The target is a nuclear transport factor 2 family protein from Pseudomonadota.

Its sequence: MSKSFPEITQAIQIYFDGLYEGNIEKLASIFHEDCHLFSISDNFLNWPRDKWLEIVSYRDSPAKLGLERHDKIIFIDLADSNTAVAKVQLAIPPRYFTDYLSLIRVNNNWQIISKTFRTEVHC

The starting nanobody, numbered sequentially along the chain: EVQLVESGGGLVQTGDSLRLSCAASGSLAGALSMAWFRQAPGKQRELVARVFRSGYTEYADFAKVRFTISRDTAKQTVYLQMSSLRPEDTAVYYCAVAILSKRYWGQGTQVTVSS

Co-folded model of the target and the binder:
Amino acid sequence: MSKSFPEITQAIQIYFDGLYEGNIEKLASIFHEDCHLFSISDNFLNWPRDKWLEIVSYRDSPAKLGLERHDKIIFIDLADSNTAVAKVQLAIPPRYFTDYLSLIRVNNNWQIISKTFRTEVHC
Amino acid sequence: EVQLVESGGGLVQTGDSLRLSCAASGSLAGALSMAWFRQAPGKQRELVARVFRSGYTEYADFAKVRFTISRDTAKQTVYLQMSSLRPEDTAVYYCAVAILSKRYWGQGTQVTVSS
């Protein structure tokens, strides 16, 4: 049994907290600098990490808006000690996200290298 | 802590080209993007182009064909190459850098395009 599951869970928790707080330092600590975000929910979206971080930095955070958290980990699957995927859910109401995260371990740190996500708008 | 100095503005004729430069002094650690904005008389300041650390670029619709943003990382300098200039491009052009949640601005450089 690998220690990878607790470490990946911790990295995902940092993602959840960073997004809720609008804390781009937390997000940059667990999203690889070459990470891209992809979606097709509205239009095809292919954003480098830093474009996404800039957007996060200028919006009102879910915490500032007093929004309820809807974070959960659906599954984590390890390919080896350095390679994993996870499915997670979270929200910035009225927008609800399902994320497929690809993770790699670089210099003993788990980092998200790809985020493919689906957005649902609930009114 | 970061200071931005624009240069390269001036008076040109319709159809001319012009290259703006913006040199940053101070640390760009944590910088997400560098950008050019412009403000014409009586109008709000608007994005012209932005370049991210990855090389990803964004352009306003009016700039997509005629303008090119680029940077020299070693010199901490961003450029705006403007071609096929028109009188409606007349504005003060501002350099900006986004570091974390804070944006820094230069003093601006005037571009005037005569008929």

Every structure and outcome here is a computed prediction, untested by experiment.

Our first step makes three edits to the binder, S33→F, F52→L and R53→Y, and the variant ranks far lower than the start. In the starting design, S33 hydrogen-bonds to target E54, F52 packs against target D50, K51 and E54, and R53 forms a salt bridge with target E33. The new side chains cannot reproduce the polar links, and no reliable pose emerges. We cannot tell which edit costs most, and the start remains our template.

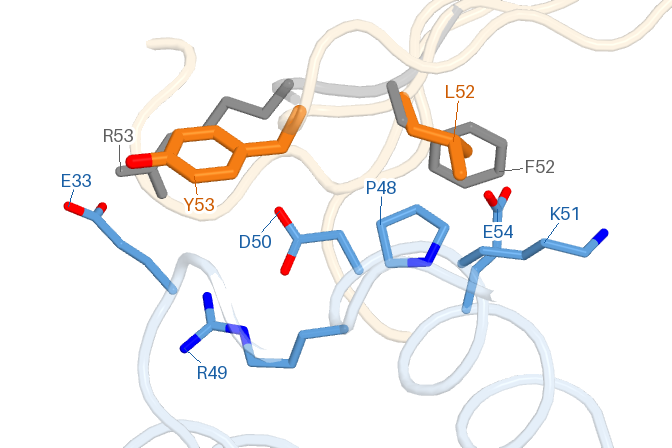
R53→Y and F52→L, laid onto the earlier pose near target E33, D50, K51 and E54, with old side chains gray, new ones orange and target residues blue. Dashes in these pictures mark polar contacts in a single prediction; the description keeps to bonds found in a majority of the models.

Next come Y56→L, A98→K and R103→S, which together are predicted to strengthen binding. In CDR2, L56 keeps the tyrosine's contact with target P48 but gives up K51. In CDR3, the long K98 rests against target E54 and Y58, which alanine only grazed, while S103 largely lets go of Y58. Elsewhere, binder S54 now meets target P48, and binder S101 hydrogen-bonds to target E25. Lysine plausibly suits this acidic neighborhood, but the credit belongs to the set, and all three edits enter the template.

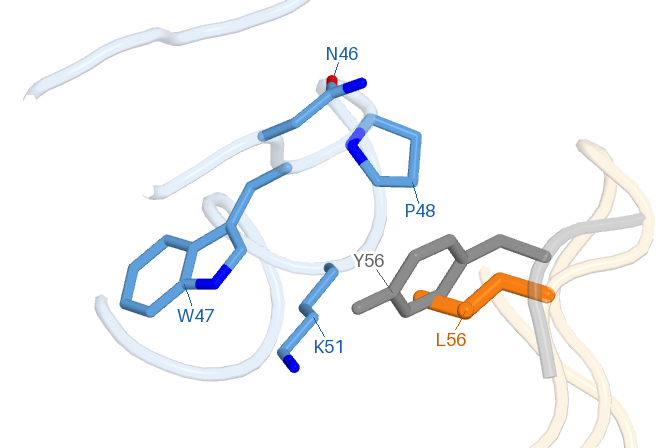
Y56→L beside target W47, P48 and K51.

Now take S101→I alone. Predicted affinity falls sharply. The serine's hydroxyl was bonded to target E25, whereas isoleucine offers that carboxylate only a bulkier, branched hydrocarbon. Either the lost bond or the added bulk could explain why the model no longer places the binder with confidence.

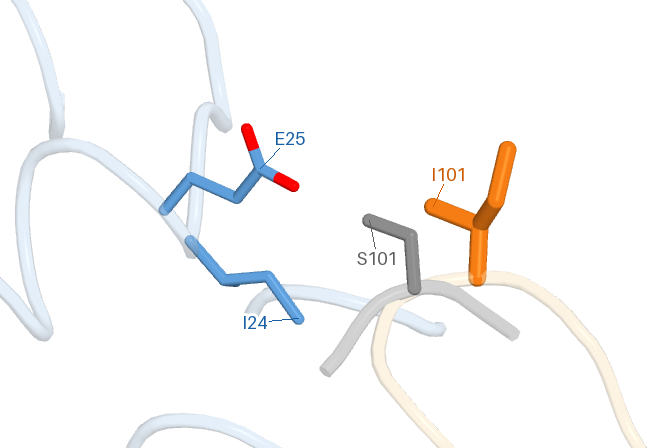
S101→I with target I24 and E25.

With R53→L, S54→Y and E58→D, predicted binding is greatly reduced. In this template, binder R53 pairs with target D50, S54 lies against target P48, and E58 pairs with target K51. The edits remove a positive charge, put a ring where a small residue sat, and shorten an acid's reach. Any of these might matter, and there is no trustworthy pose to help separate them.

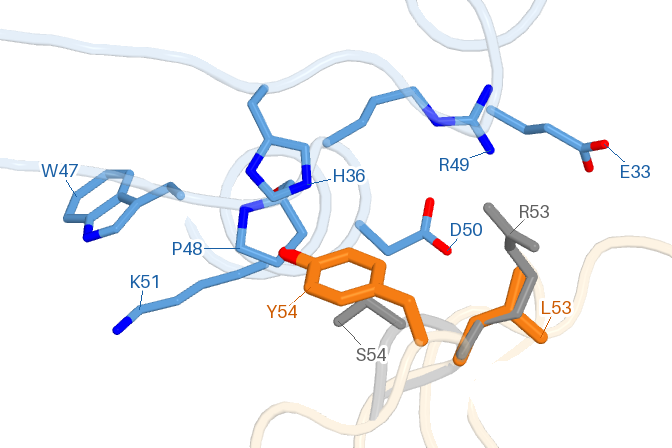
S54→Y and R53→L, laid onto the earlier pose near target E33, P48 and D50.

The following step is A29→K, in CDR1, and it ranks higher. Neither residue makes a steady contact with the target, so the contacts do not explain the gain. Extra positive charge may suit a target face rich in acids, though that is only a guess. K29 is carried forward.

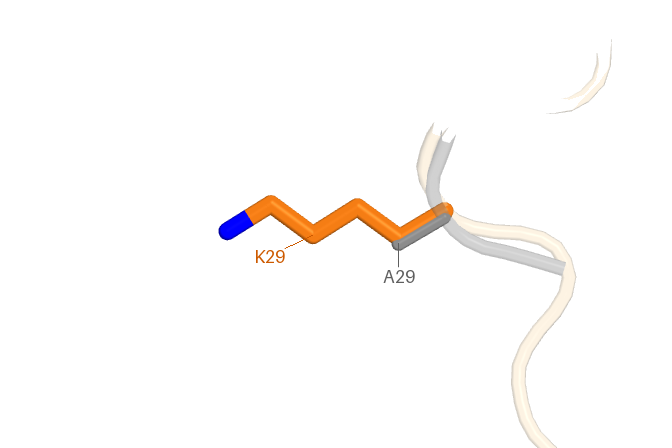
A29→K, with no target residue close enough to be drawn.

What about L32→I? Predicted binding is essentially unchanged. Isoleucine sits against target D50, L53 and E54 just as leucine does, and binder L56 picks up a contact with target K51. The two isomers have the same size and a similar hydrophobic character, which fits the result. The template keeps its leucine.

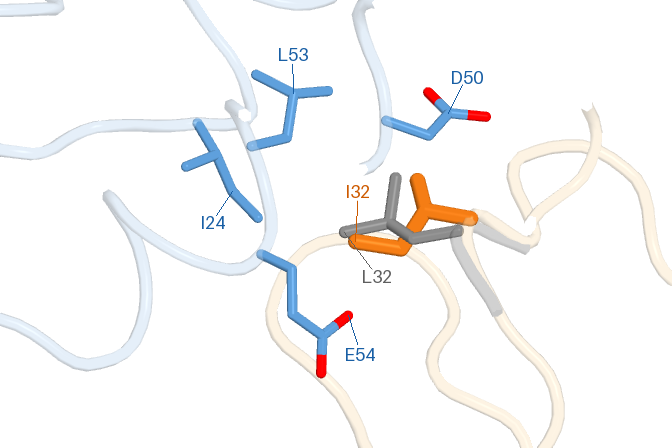
L32→I among target I24, D50, L53 and E54.

Then we have L56→V, which is inferior by the score. Both side chains touch target P48, so no partner is lost. Valine is shorter and branches closer to the backbone, and it may cover the proline ring less well. L56 stays.

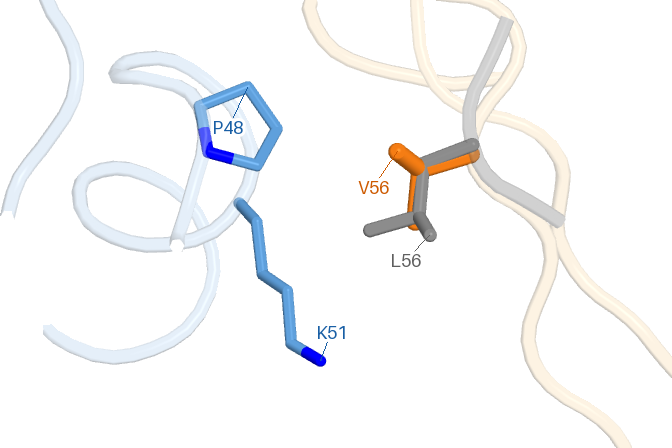
L56→V next to target P48 and K51.

The edit R50→Y is predicted to weaken binding severely. Binder R50 both lies against target E54 and forms a salt bridge with it. Tyrosine has no positive charge to offer, and the variant has no dependable pose. Losing the ion pair is a likely contributor.

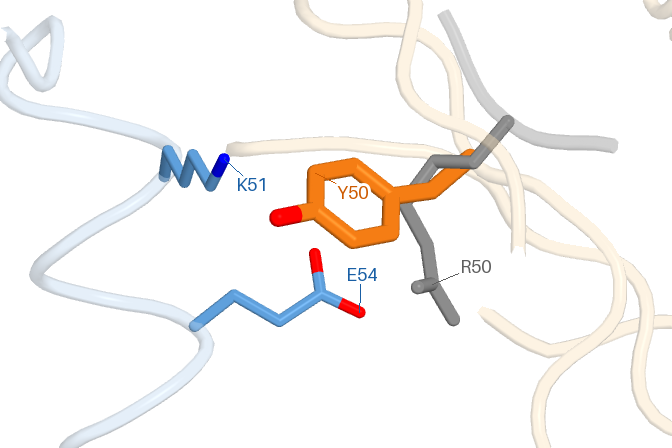
R50→Y with target K51 and E54.

Combine L32→F, S33→V and S101→A, and the design ranks far below the template. Binder L32 was fitted against target D50, L53 and E54, where phenylalanine needs more room. Valine removes the hydroxyl that S33 offers target E54. Alanine removes another from S101, although in this template that serine only brushes target I24 and E25. The binder's placement becomes uncertain, and the blame cannot be divided.

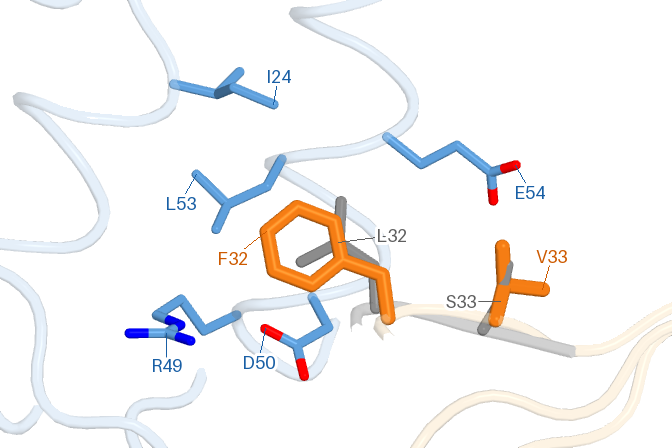
L32→F and S33→V near target D50, L53 and E54.

For R50→W, R53→L and L100→P, predicted affinity drops steeply. Binder R50 was paired with target E54. R53, as now modelled, bridges to target E33, D34 and D50, and also hydrogen-bonds to the backbone of E33. L100 covers target I24 and E25. So two positive charges leave an acidic surface while proline constrains CDR3, a plausible combined reason why no convincing pose is found.

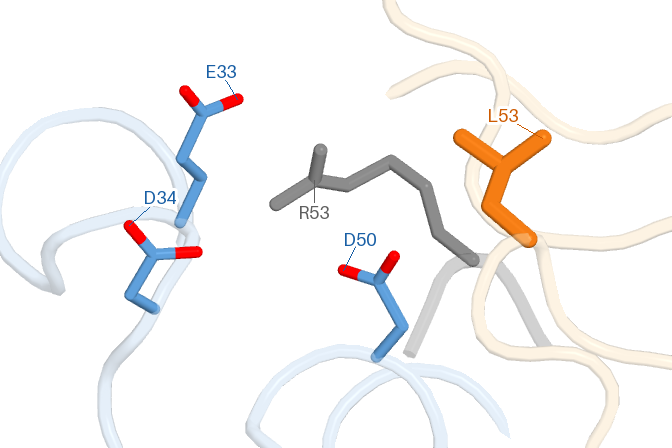
R53→L facing target E33, D34 and D50.

Our next step brings L32→Y, F52→D and L100→Q, and it is far inferior by the score. All three of these binder positions supplied nonpolar packing: L32 and F52 around target D50 and E54, and L100 at target I24 and E25. Each becomes more polar, and the aspartate would put a negative charge near two target acids. That chemistry looks unfavorable, but without a settled pose it remains an inference about the group.

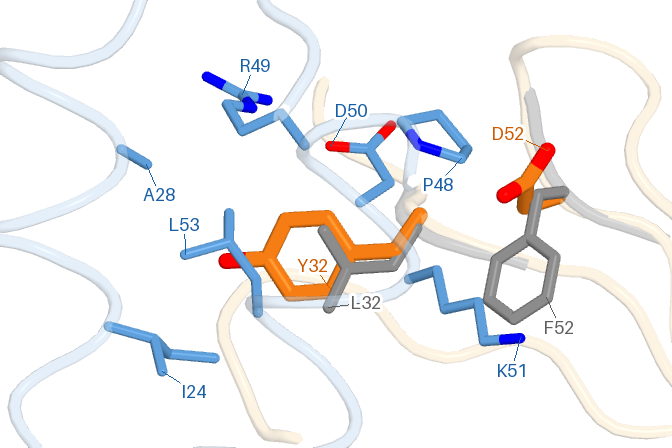
L32→Y and F52→D, laid onto the earlier pose near target D50, K51 and L53.

Consider F52→K, E58→S and S101→Q. Predicted binding is again much reduced. A flexible, charged chain replaces the ring that lay across target D50, K51 and E54. Serine cannot keep binder E58's salt bridge to target K51, and glutamine enlarges a residue that was just skimming target I24 and E25. The model cannot dock this variant reliably, and no single edit can be held responsible.

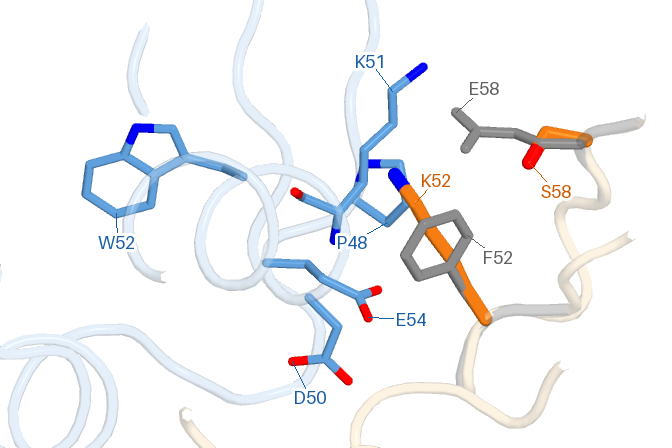
F52→K and E58→S, laid onto the earlier pose near target D50, K51 and E54.

On its own, F52→S ranks far lower, too. Phenylalanine spreads a broad face over target D50, K51 and E54, and even charged residues have hydrocarbon stems that a ring can pack against. Serine is too small to cover them, and the pose becomes unreliable. This step isolates position 52 and suggests that its packing is central to the interface.

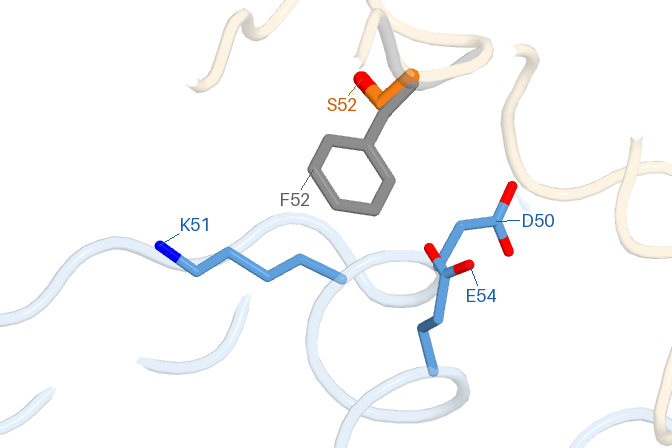
F52→S over target D50, K51 and E54.

With S101→Q by itself, predicted affinity falls a long way. Where serine lightly touched target I24 and E25, glutamine packs against I24 and hydrogen-bonds to the backbone of target G22. The contacts look richer, so they do not account for the loss. Since isoleucine also fared badly here, the position may simply need a small side chain.

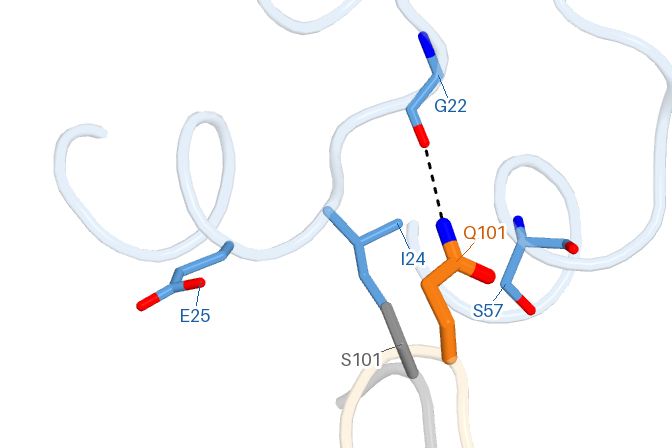
S101→Q with target G22, I24 and E25.

We turn to A31→L, and predicted binding is improved. Alanine and leucine both make only marginal contact with target D50. The one other difference is that binder R53 comes close to target R49, a like charge that should hardly help. Leucine might steady CDR1, but the contacts leave the gain unexplained. L31 joins the template.

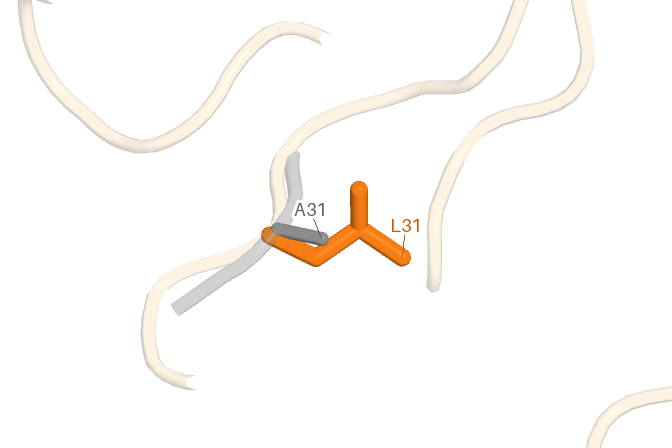
A31→L, with no target residue near enough to be shown.

Now R50→W, this time alone, is predicted to weaken binding. Tryptophan still lies against target E54, but the salt bridge is gone. Binder F52 also loses touch with target D50, while binder R53 gains packing there and E58 gains packing on target K51. Both aromatic replacements thus point to the value of arginine's charge, though it is unclear why tryptophan holds a pose when tyrosine does not. We keep R50.

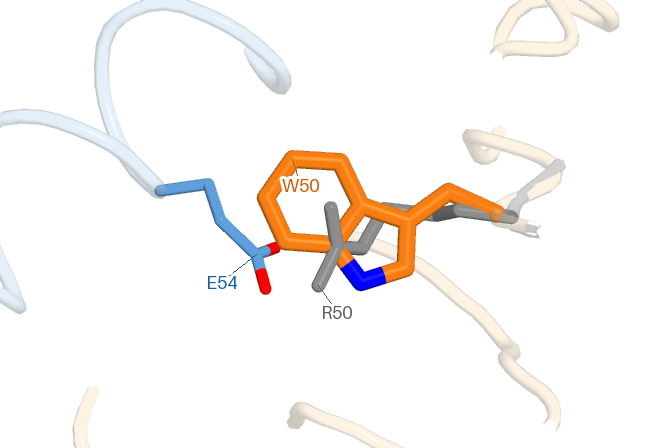
R50→W against target E54.

We return to L32→I, now with L31 beside it, and it ranks lower than the template. As before, isoleucine keeps the contacts with target D50, L53 and E54, and binder L56 gains one with target K51. Nothing in those contacts explains why a neutral edit has become a loss. The new neighbor may make the shape of this side chain matter more, and L32 stays.

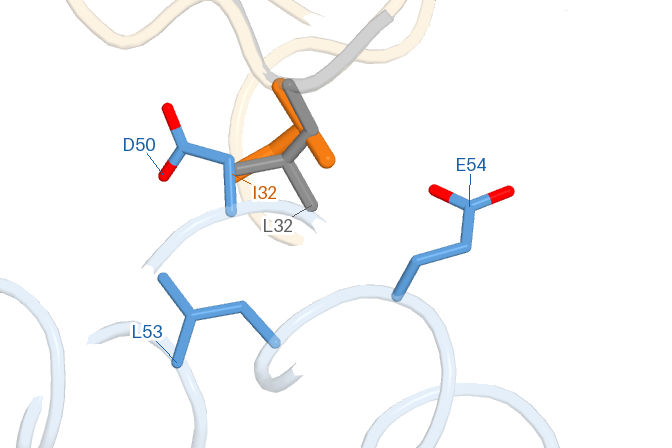
L32→I beside target D50, L53 and E54.

The best design overall is therefore the template carrying A29→K, A31→L, Y56→L, A98→K and R103→S. It ranks far higher than the start, and its interface is predicted with confidence.

Its sequence: EVQLVESGGGLVQTGDSLRLSCAASGSLKGLLSMAWFRQAPGKQRELVARVFRSGLTEYADFAKVRFTISRDTAKQTVYLQMSSLRPEDTAVYYCAVKILSKSYWGQGTQVTVSS

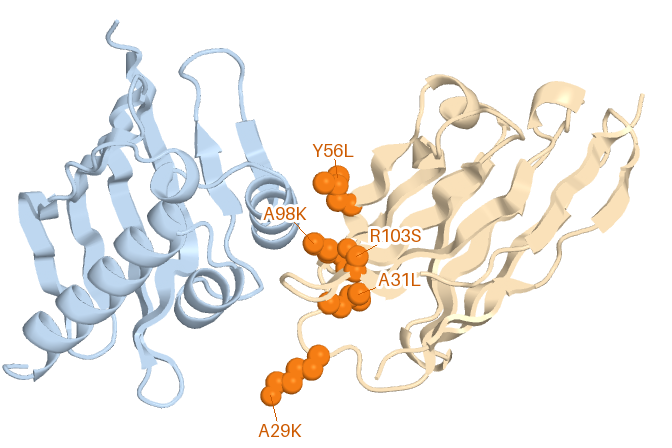
The whole final complex, with the target pale blue, the binder pale orange and the side chains that differ from the start as orange spheres.

So what does this target want? The predictions favor a binder organized around the helix that bears target D50, K51, L53 and E54. Against it they place an aromatic ring at binder position 52 and a leucine at 32, with R50 and S33 supplying a salt bridge and a hydrogen bond to target E54. Single edits support F52 and R50 most directly.

Around that center, the favored design matches charges: binder R53 meets target E33, D34 and D50, and binder E58 meets target K51. Binder K98 packs on target E54 and hydrogen-bonds to target S57, while L100 covers target I24 and E25. These positions, like S33, were only changed in groups, so their individual worth is less certain. At target P48, the predictions prefer leucine to valine at binder position 56, with S54 alongside. At target E25, they prefer the small, hydrogen-bonding S101. They also favor binder K29 and L31, for reasons the contacts do not reveal.

What the predictions discourage is trading the charge at binder position 50 for an aromatic ring, shrinking F52 to a small polar residue, or enlarging S101, even when the larger side chain appears to make new contacts.